# Mutating an antibody Fv against a Halobacteria ABM domain-containing protein

Target, an ABM domain-containing protein from Halobacteria: MADIVLTRQKVSDGKVPRLKEWMSEIQNREDEAIETLKGGMHAETAFLEHTEDGDFLVYYMKADDIEQAYKAFEDSPHEIDKEHKAVMRDVLETGENVGDFELLYHLSNPEQR

Starting Fv, numbered sequentially along VH and along VL: VH: QVQLQESGPGLVKPSETLSLTCTVSGFSIFGQAWHWVRQAPGKGLEWLGVIASYGITDYNTPFTSRLTISVDTSKNQFSLKLSSVTAADTAVYYCARQKNGALLHWGQGTLVTVSS VL: EIVLTQSPDFQSVTPKEKVTITCRASQSVSNKLHWYQQKPDQSPKLLIKHASTLESGIPSRFSGSGSGTDFTLTINSLEAEDAATYYCQQSYGRTYTFGQGTKLEIK

Computed backbone of the complex, before any changes:
């Protein structure tokens, strides 16, 4: 029913500090960030992956309809989303998803929120 | 099976805007990098630009003032608009999908002629 | 802008011969150099990615080598179907460029 997506995008050399700073800012503005999720995003989690070939921003996303969530983000009136796009343009190499993930299974405990 | 198909008018008058759409099937357009490349008759390949996640675009320098590339995620399409066209813009236009910098999947190309 | 200069512009070749096409970049592009084949009235087809990696489904007579500024596409034993125009393309910069092309014809 829900869409589950994992993406992987290369961070430009020397931009990891700026990325971490912005991710911390999102957490400090939690109420504002959570408001952007109400359009059908169930969960959004970001990881920084360190590898021999560079650093990668990895997103896990769960949504009712991921295509609608992407469009809502694309058209978002929220200031935090506009700032997010600007930071991503600064810190990502090209923005290309270089991940090739296949979902094998997803379990949710119905007694948790 | 990723498939890309260009569509749009084959004839455009000078000074008007050339507008093309690439329809992607068999693959979601979001999160990938999508290119436009053209080839004037009898000439080589000319890279026009790319759009990727977050609306990140890069355009070939001669085109920065005239070119817009955009995505419509709900239709699984991306588009090219080239303003103020002249006969020099007559070419076959290709859309393509990037995989790690290489242009792996290509549309079949569509000829656009700029003529009165 | 990173300029790619191919050599030769044109070559008439006999089947079974070894063919070498070069691509020289105006600055280092590391291994971010890719080769394409284009036959008349067809879309370009990726042959070699990242200087030397053969794309799936491409015959093993094609190979690529080089890094930095100097790159080579080799067809080890030319076949008639290899008559085409060949392009190099760099993806090192934020703006991509193609070489001017090398046309191969069969004698």

Every structure and every effect on binding here is a computational prediction, not a measurement.

## CDR-H2 and the nearby framework

The mutant carrying VH S53L, Y54M and I56S is predicted to lose much of its interaction strength against the starting Fv, the initial reference. In that reference, VH Ser53 hydrogen-bonds to target Gln9 and the Gly95 backbone, VH Tyr54 rests against target Phe73, Lys85, Met88 and Leu92, and VH Ile56 lies on target Arg89 and Thr94. The mutant cannot be placed reliably, so its contacts are unknown and no single mutation can be blamed.

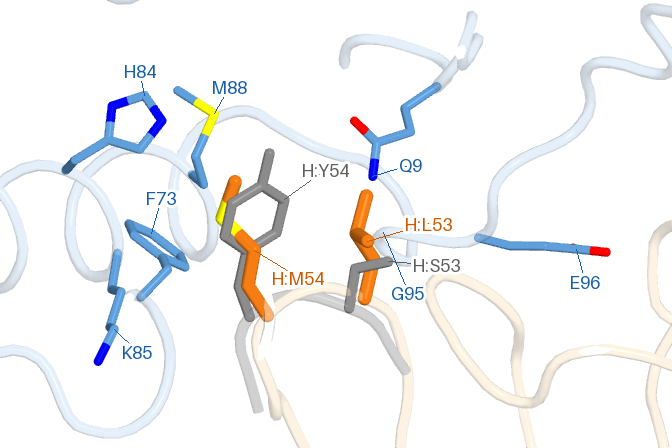
VH Y54M and S53L overlaid on the reference pose, with old side chains gray, new ones orange, and target residues including Gln9, Phe73 and Met88 blue. These views use one predicted model apiece and draw its polar contacts as dashes; only those that persist from model to model count as bonds in the text.

VH G55D is predicted to stabilize the complex and becomes the reference. Like glycine, the aspartate only grazes target Arg89. VH Thr73 gains a hydrogen bond to target Glu74, so the benefit may be indirect.

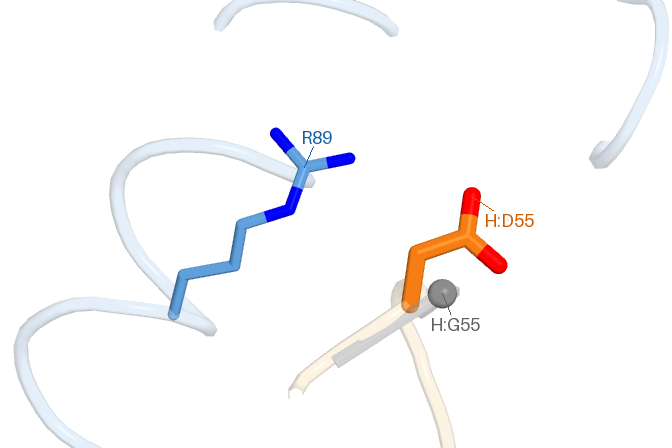
VH G55D beside target Arg89.

## The heavy-chain loops and CDR-L3

With VH G31F plus VL Y92W and G93K, modelled binding surpasses that of the reference, and all three carry forward. VH Phe31 keeps the backbone hydrogen bond to target Asn97 and adds a ring against target Thr7, Met61 and Tyr70, plausibly covering surface that glycine leaves bare. VL Lys93 forms a salt bridge with target Asp13, while VL position 92 makes no lasting contact before or after. The individual contributions cannot be separated.

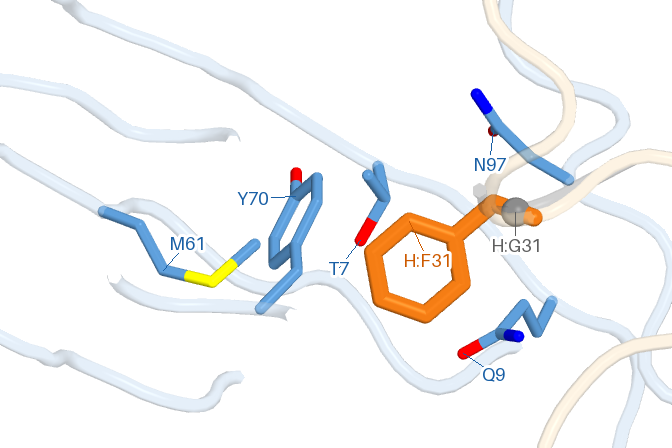
VH G31F among target Thr7, Met61, Tyr70 and Asn97.

VH S53Q, Q98R and N100G weaken the predicted interaction, and the reference stays. VH Gln53 keeps the bond to target Gln9 but trades target Gly95 for Tyr70. VH Arg98 replaces glutamine's hydrogen bond to target Glu96 with a salt bridge, and VH Gly100 gives up contact with target Val98. VL Lys93 loses its salt bridge, so local gains may be offset elsewhere.

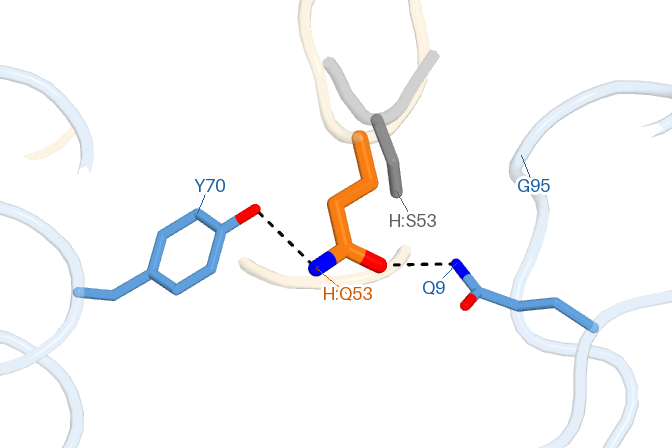
VH S53Q with target Gln9, Tyr70 and Gly95.

VH F30V and Y54F with VL R94L are computed to destabilize the complex greatly and are dropped. VH Val30 no longer reaches target Glu67, and VH Phe54 loses target Lys85. VL Leu94 has no polar group to reproduce arginine's hydrogen bond to the target Glu93 backbone. Any of these losses could contribute.

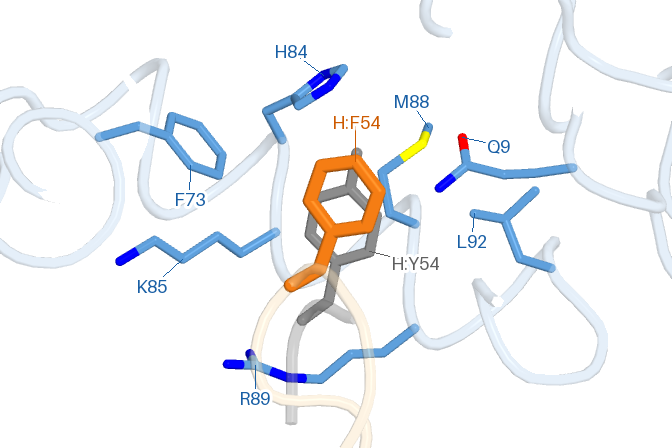
VH Y54F with target Phe73, Lys85, Met88 and Leu92.

Predicted binding by the VH F30D, F31N and Y54K mutant falls far behind the reference, which stands. No reliable pose emerges. Polar or charged groups replace rings that lie against target Tyr70, Met61, Phe73 and Met88, making lost hydrophobic packing a likely cause.

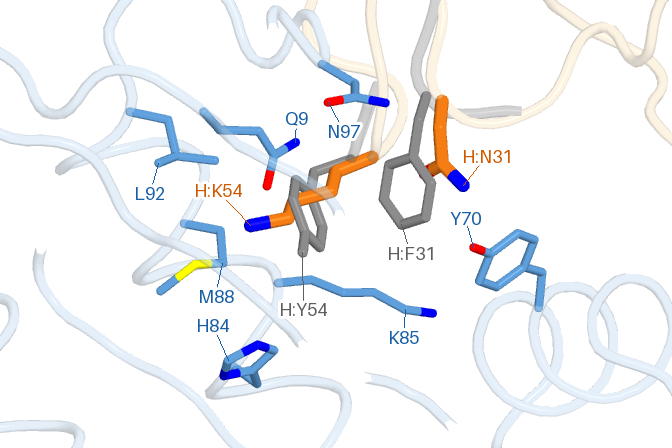
VH F31N and Y54K overlaid on the reference pose, near target Tyr70, Met88 and Asn97.

With VH D58S and L104V, the computed interaction gains strength, giving a new reference. Neither position touches the target consistently, before or after. VL Arg94 gains hydrogen bonds to the backbone of target Arg89 and Leu92 while losing contact with Thr94, but the contacts do not show how the mutations cause this.

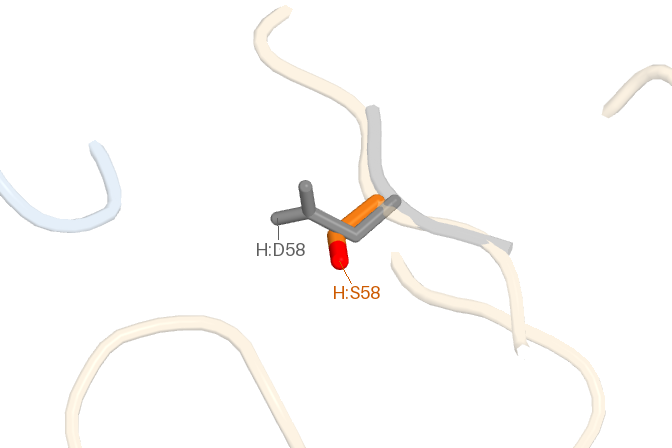
VH D58S, with no target residue close enough to draw.

VH S28W, A52T and S53L sharply destabilize the modelled complex and are not kept. VH Trp28 adds contact with target Ile66, and VH Thr52 with target Thr94 and Glu96. VH Leu53 meets target Tyr70 but cannot make serine's hydrogen bonds to target Gln9 and Gly95. The extra packing apparently fails to offset lost polar contacts or possible crowding.

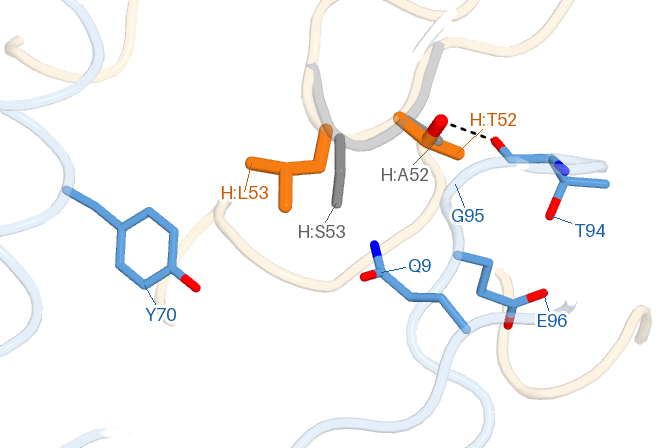
VH A52T and S53L with target Gln9, Tyr70, Thr94 and Gly95.

With VH S28Y and F30N plus VL R94W, expected binding trails by a wide margin, so the reference stays. VH Tyr28 trades the hydrogen bond to target Glu67 for packing, while VH Asn30 leaves that glutamate and bonds to target Glu74. VL Trp94 leans on target Thr94 without arginine's bonds to the backbone of target Arg89, Leu92 and Glu93. That loss may matter, as arginine is well suited to bridging backbone carbonyls.

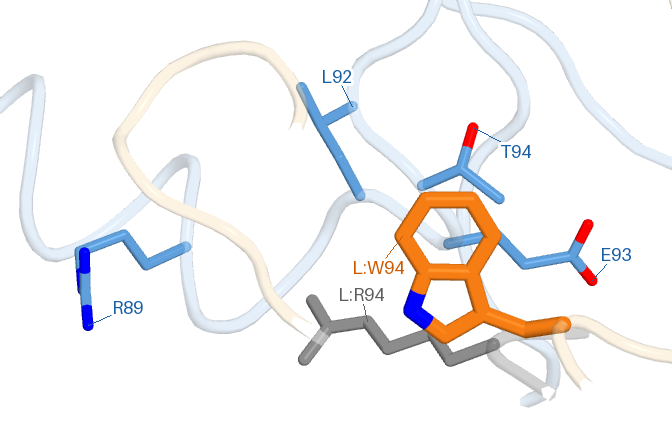
VL R94W with target Arg89, Leu92, Glu93 and Thr94.

## The target's Glu96 loop and neighbouring surfaces

VH A33S, S53Q and N100G strengthen the predicted interaction, and this mutant becomes the reference. VH Ser33 touches target Glu96 more lightly than alanine does, and VH Gln53 hydrogen-bonds to both target Gln9 and Tyr70. VH Gly100 retains a backbone bond to target Glu96, and VH Gly101 adds its own. VH Phe31 gains target Val5 and Ile66 but loses its Asn97 bond. S53Q and N100G also occur in the weaker Q98R mutant, which casts suspicion on Q98R, although A33S and the changed reference blur the comparison.

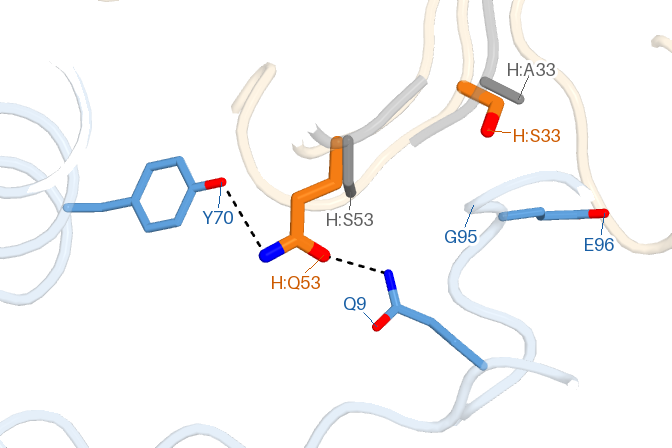
VH S53Q and A33S with target Gln9, Tyr70, Gly95 and Glu96.

VH G101D alone is predicted to destabilize the complex and is dropped. The aspartate merely brushes target Val98, and VH positions 100 and 101 both lose their backbone bonds to target Glu96. Repulsion from this acidic loop is a plausible cause.

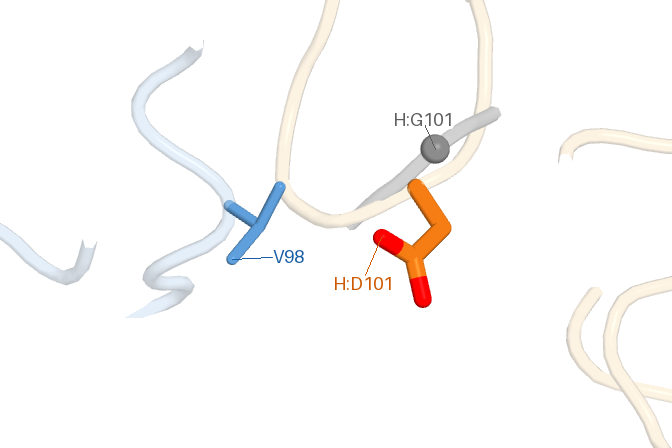
VH G101D near target Val98, with the reference overlaid on the mutant's pose.

Computed binding with VH Q53R, G100K and G101A falls well short of the reference, which is retained. VH Arg53 bonds to target Thr7 and Gln9 but leaves Tyr70, and VH Asp55 sits near the like-charged target Glu74. VH Lys100 and Ala101 keep their backbone bonds to target Glu96, so the cost probably lies elsewhere.

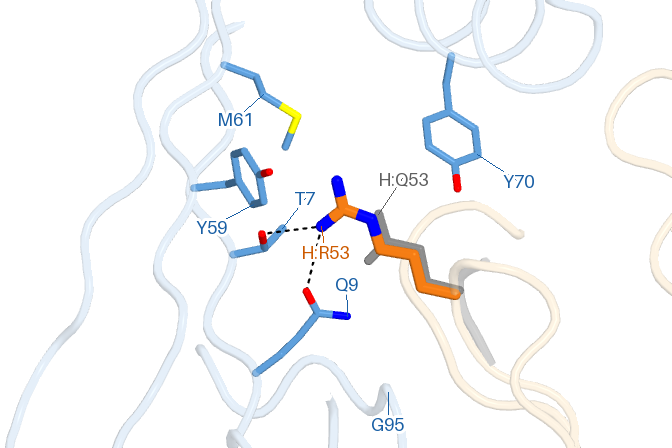
VH Q53R with target Thr7, Gln9 and Tyr70.

The modelled interaction of the VH S28G, F31L and K99L mutant loses strength, and the reference holds. VH Gly28 lacks serine's hydrogen bond to target Glu67. The smaller VH Leu31 keeps target Thr7 and Tyr70 but misses Val5, Met61 and Ile66, and VH Leu99 forfeits a salt bridge to target Asp100. Each mutation removes contacts, so all may share the cost.

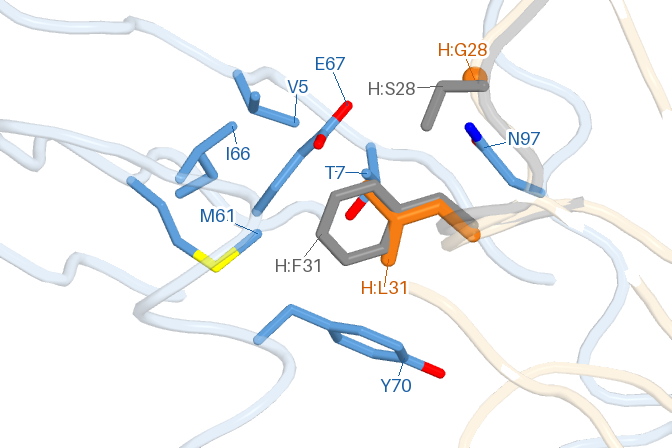
VH F31L and S28G with target Val5, Met61, Ile66, Glu67 and Tyr70.

VH S33T, Y54I and G101R are expected to destabilize the complex severely and are discarded. VH Thr33 settles against target Glu96, and VH Arg101 adds a salt bridge to target Glu93. However, VH Ile54 loses target Leu92 and the backbone bond to target Arg89, while VH Gln53 parts from target Tyr70. Disturbing CDR-H2 seems to outweigh the gains.

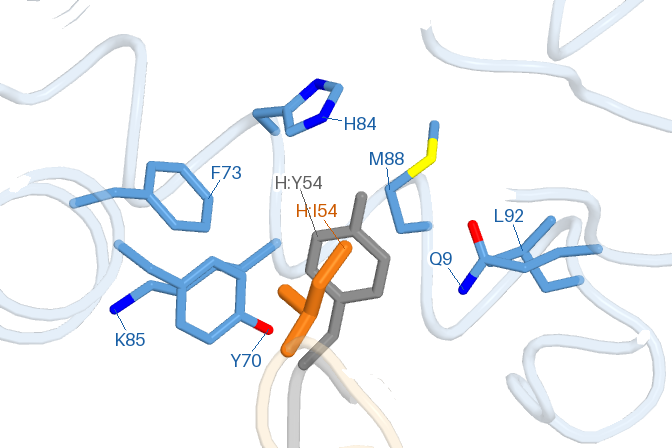
VH Y54I with target Tyr70, Phe73, Lys85, Met88 and Leu92.

With VH Q98E and G100K plus VL K93D, predicted binding lags far behind, leaving the reference unchanged. VH Glu98 puts a negative charge beside target Glu96 in place of a hydrogen bond, though VH Lys100 keeps its backbone bond there. VL Asp93 loses contact with target Glu93, and VL Arg94 loses its bonds to target Arg89 and Leu92. The added acids probably suit this acidic surface poorly.

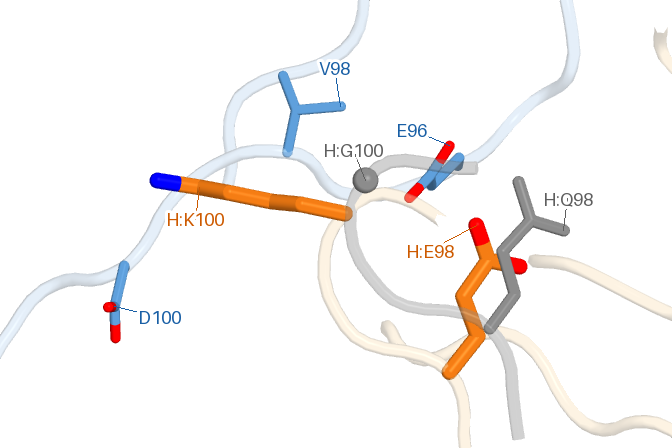
VH G100K and Q98E with target Glu96, Val98 and Asp100.

## The whole interface

The best design is predicted to bind far better than the starting Fv. It carries VH G31F, A33S, S53Q, G55D, D58S, N100G and L104V, with VL Y92W and G93K.

Final Fv: VH: QVQLQESGPGLVKPSETLSLTCTVSGFSIFFQSWHWVRQAPGKGLEWLGVIAQYDITSYNTPFTSRLTISVDTSKNQFSLKLSSVTAADTAVYYCARQKGGALVHWGQGTLVTVSS VL: EIVLTQSPDFQSVTPKEKVTITCRASQSVSNKLHWYQQKPDQSPKLLIKHASTLESGIPSRFSGSGSGTDFTLTINSLEAEDAATYYCQQSWKRTYTFGQGTKLEIK

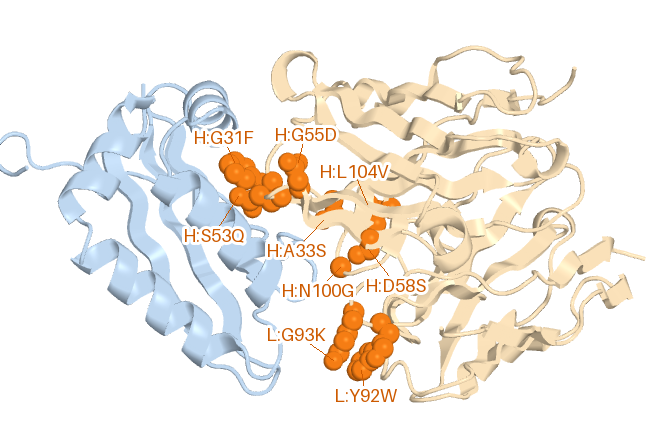
The final complex, with the target pale blue, the Fv pale orange and side chains that differ from the start as orange spheres.

The predictions favor aromatic side chains at VH 30, 31 and 54, covering the target around Tyr70, Met61, Phe73 and Met88. Beside them, they favor neutral hydrogen-bonding groups: VH Ser28 for target Glu67, VH Gln53 for target Gln9 and Tyr70, and VH Gln98 for target Glu96. The backbone of VH Gly100 and Gly101 also holds that glutamate, VH Lys99 pairs with target Asp100, and VL Arg94 grips the target backbone at Arg89, Leu92 and Glu93.

They disfavor giving up those rings, leucine or arginine at VH 53, hydrophobic replacements for VL Arg94, and acids facing the target's Glu96 loop. A new salt bridge does not guarantee a gain. Among these warnings, only VH G101D is tested alone, and the rest are inferred from combined mutations.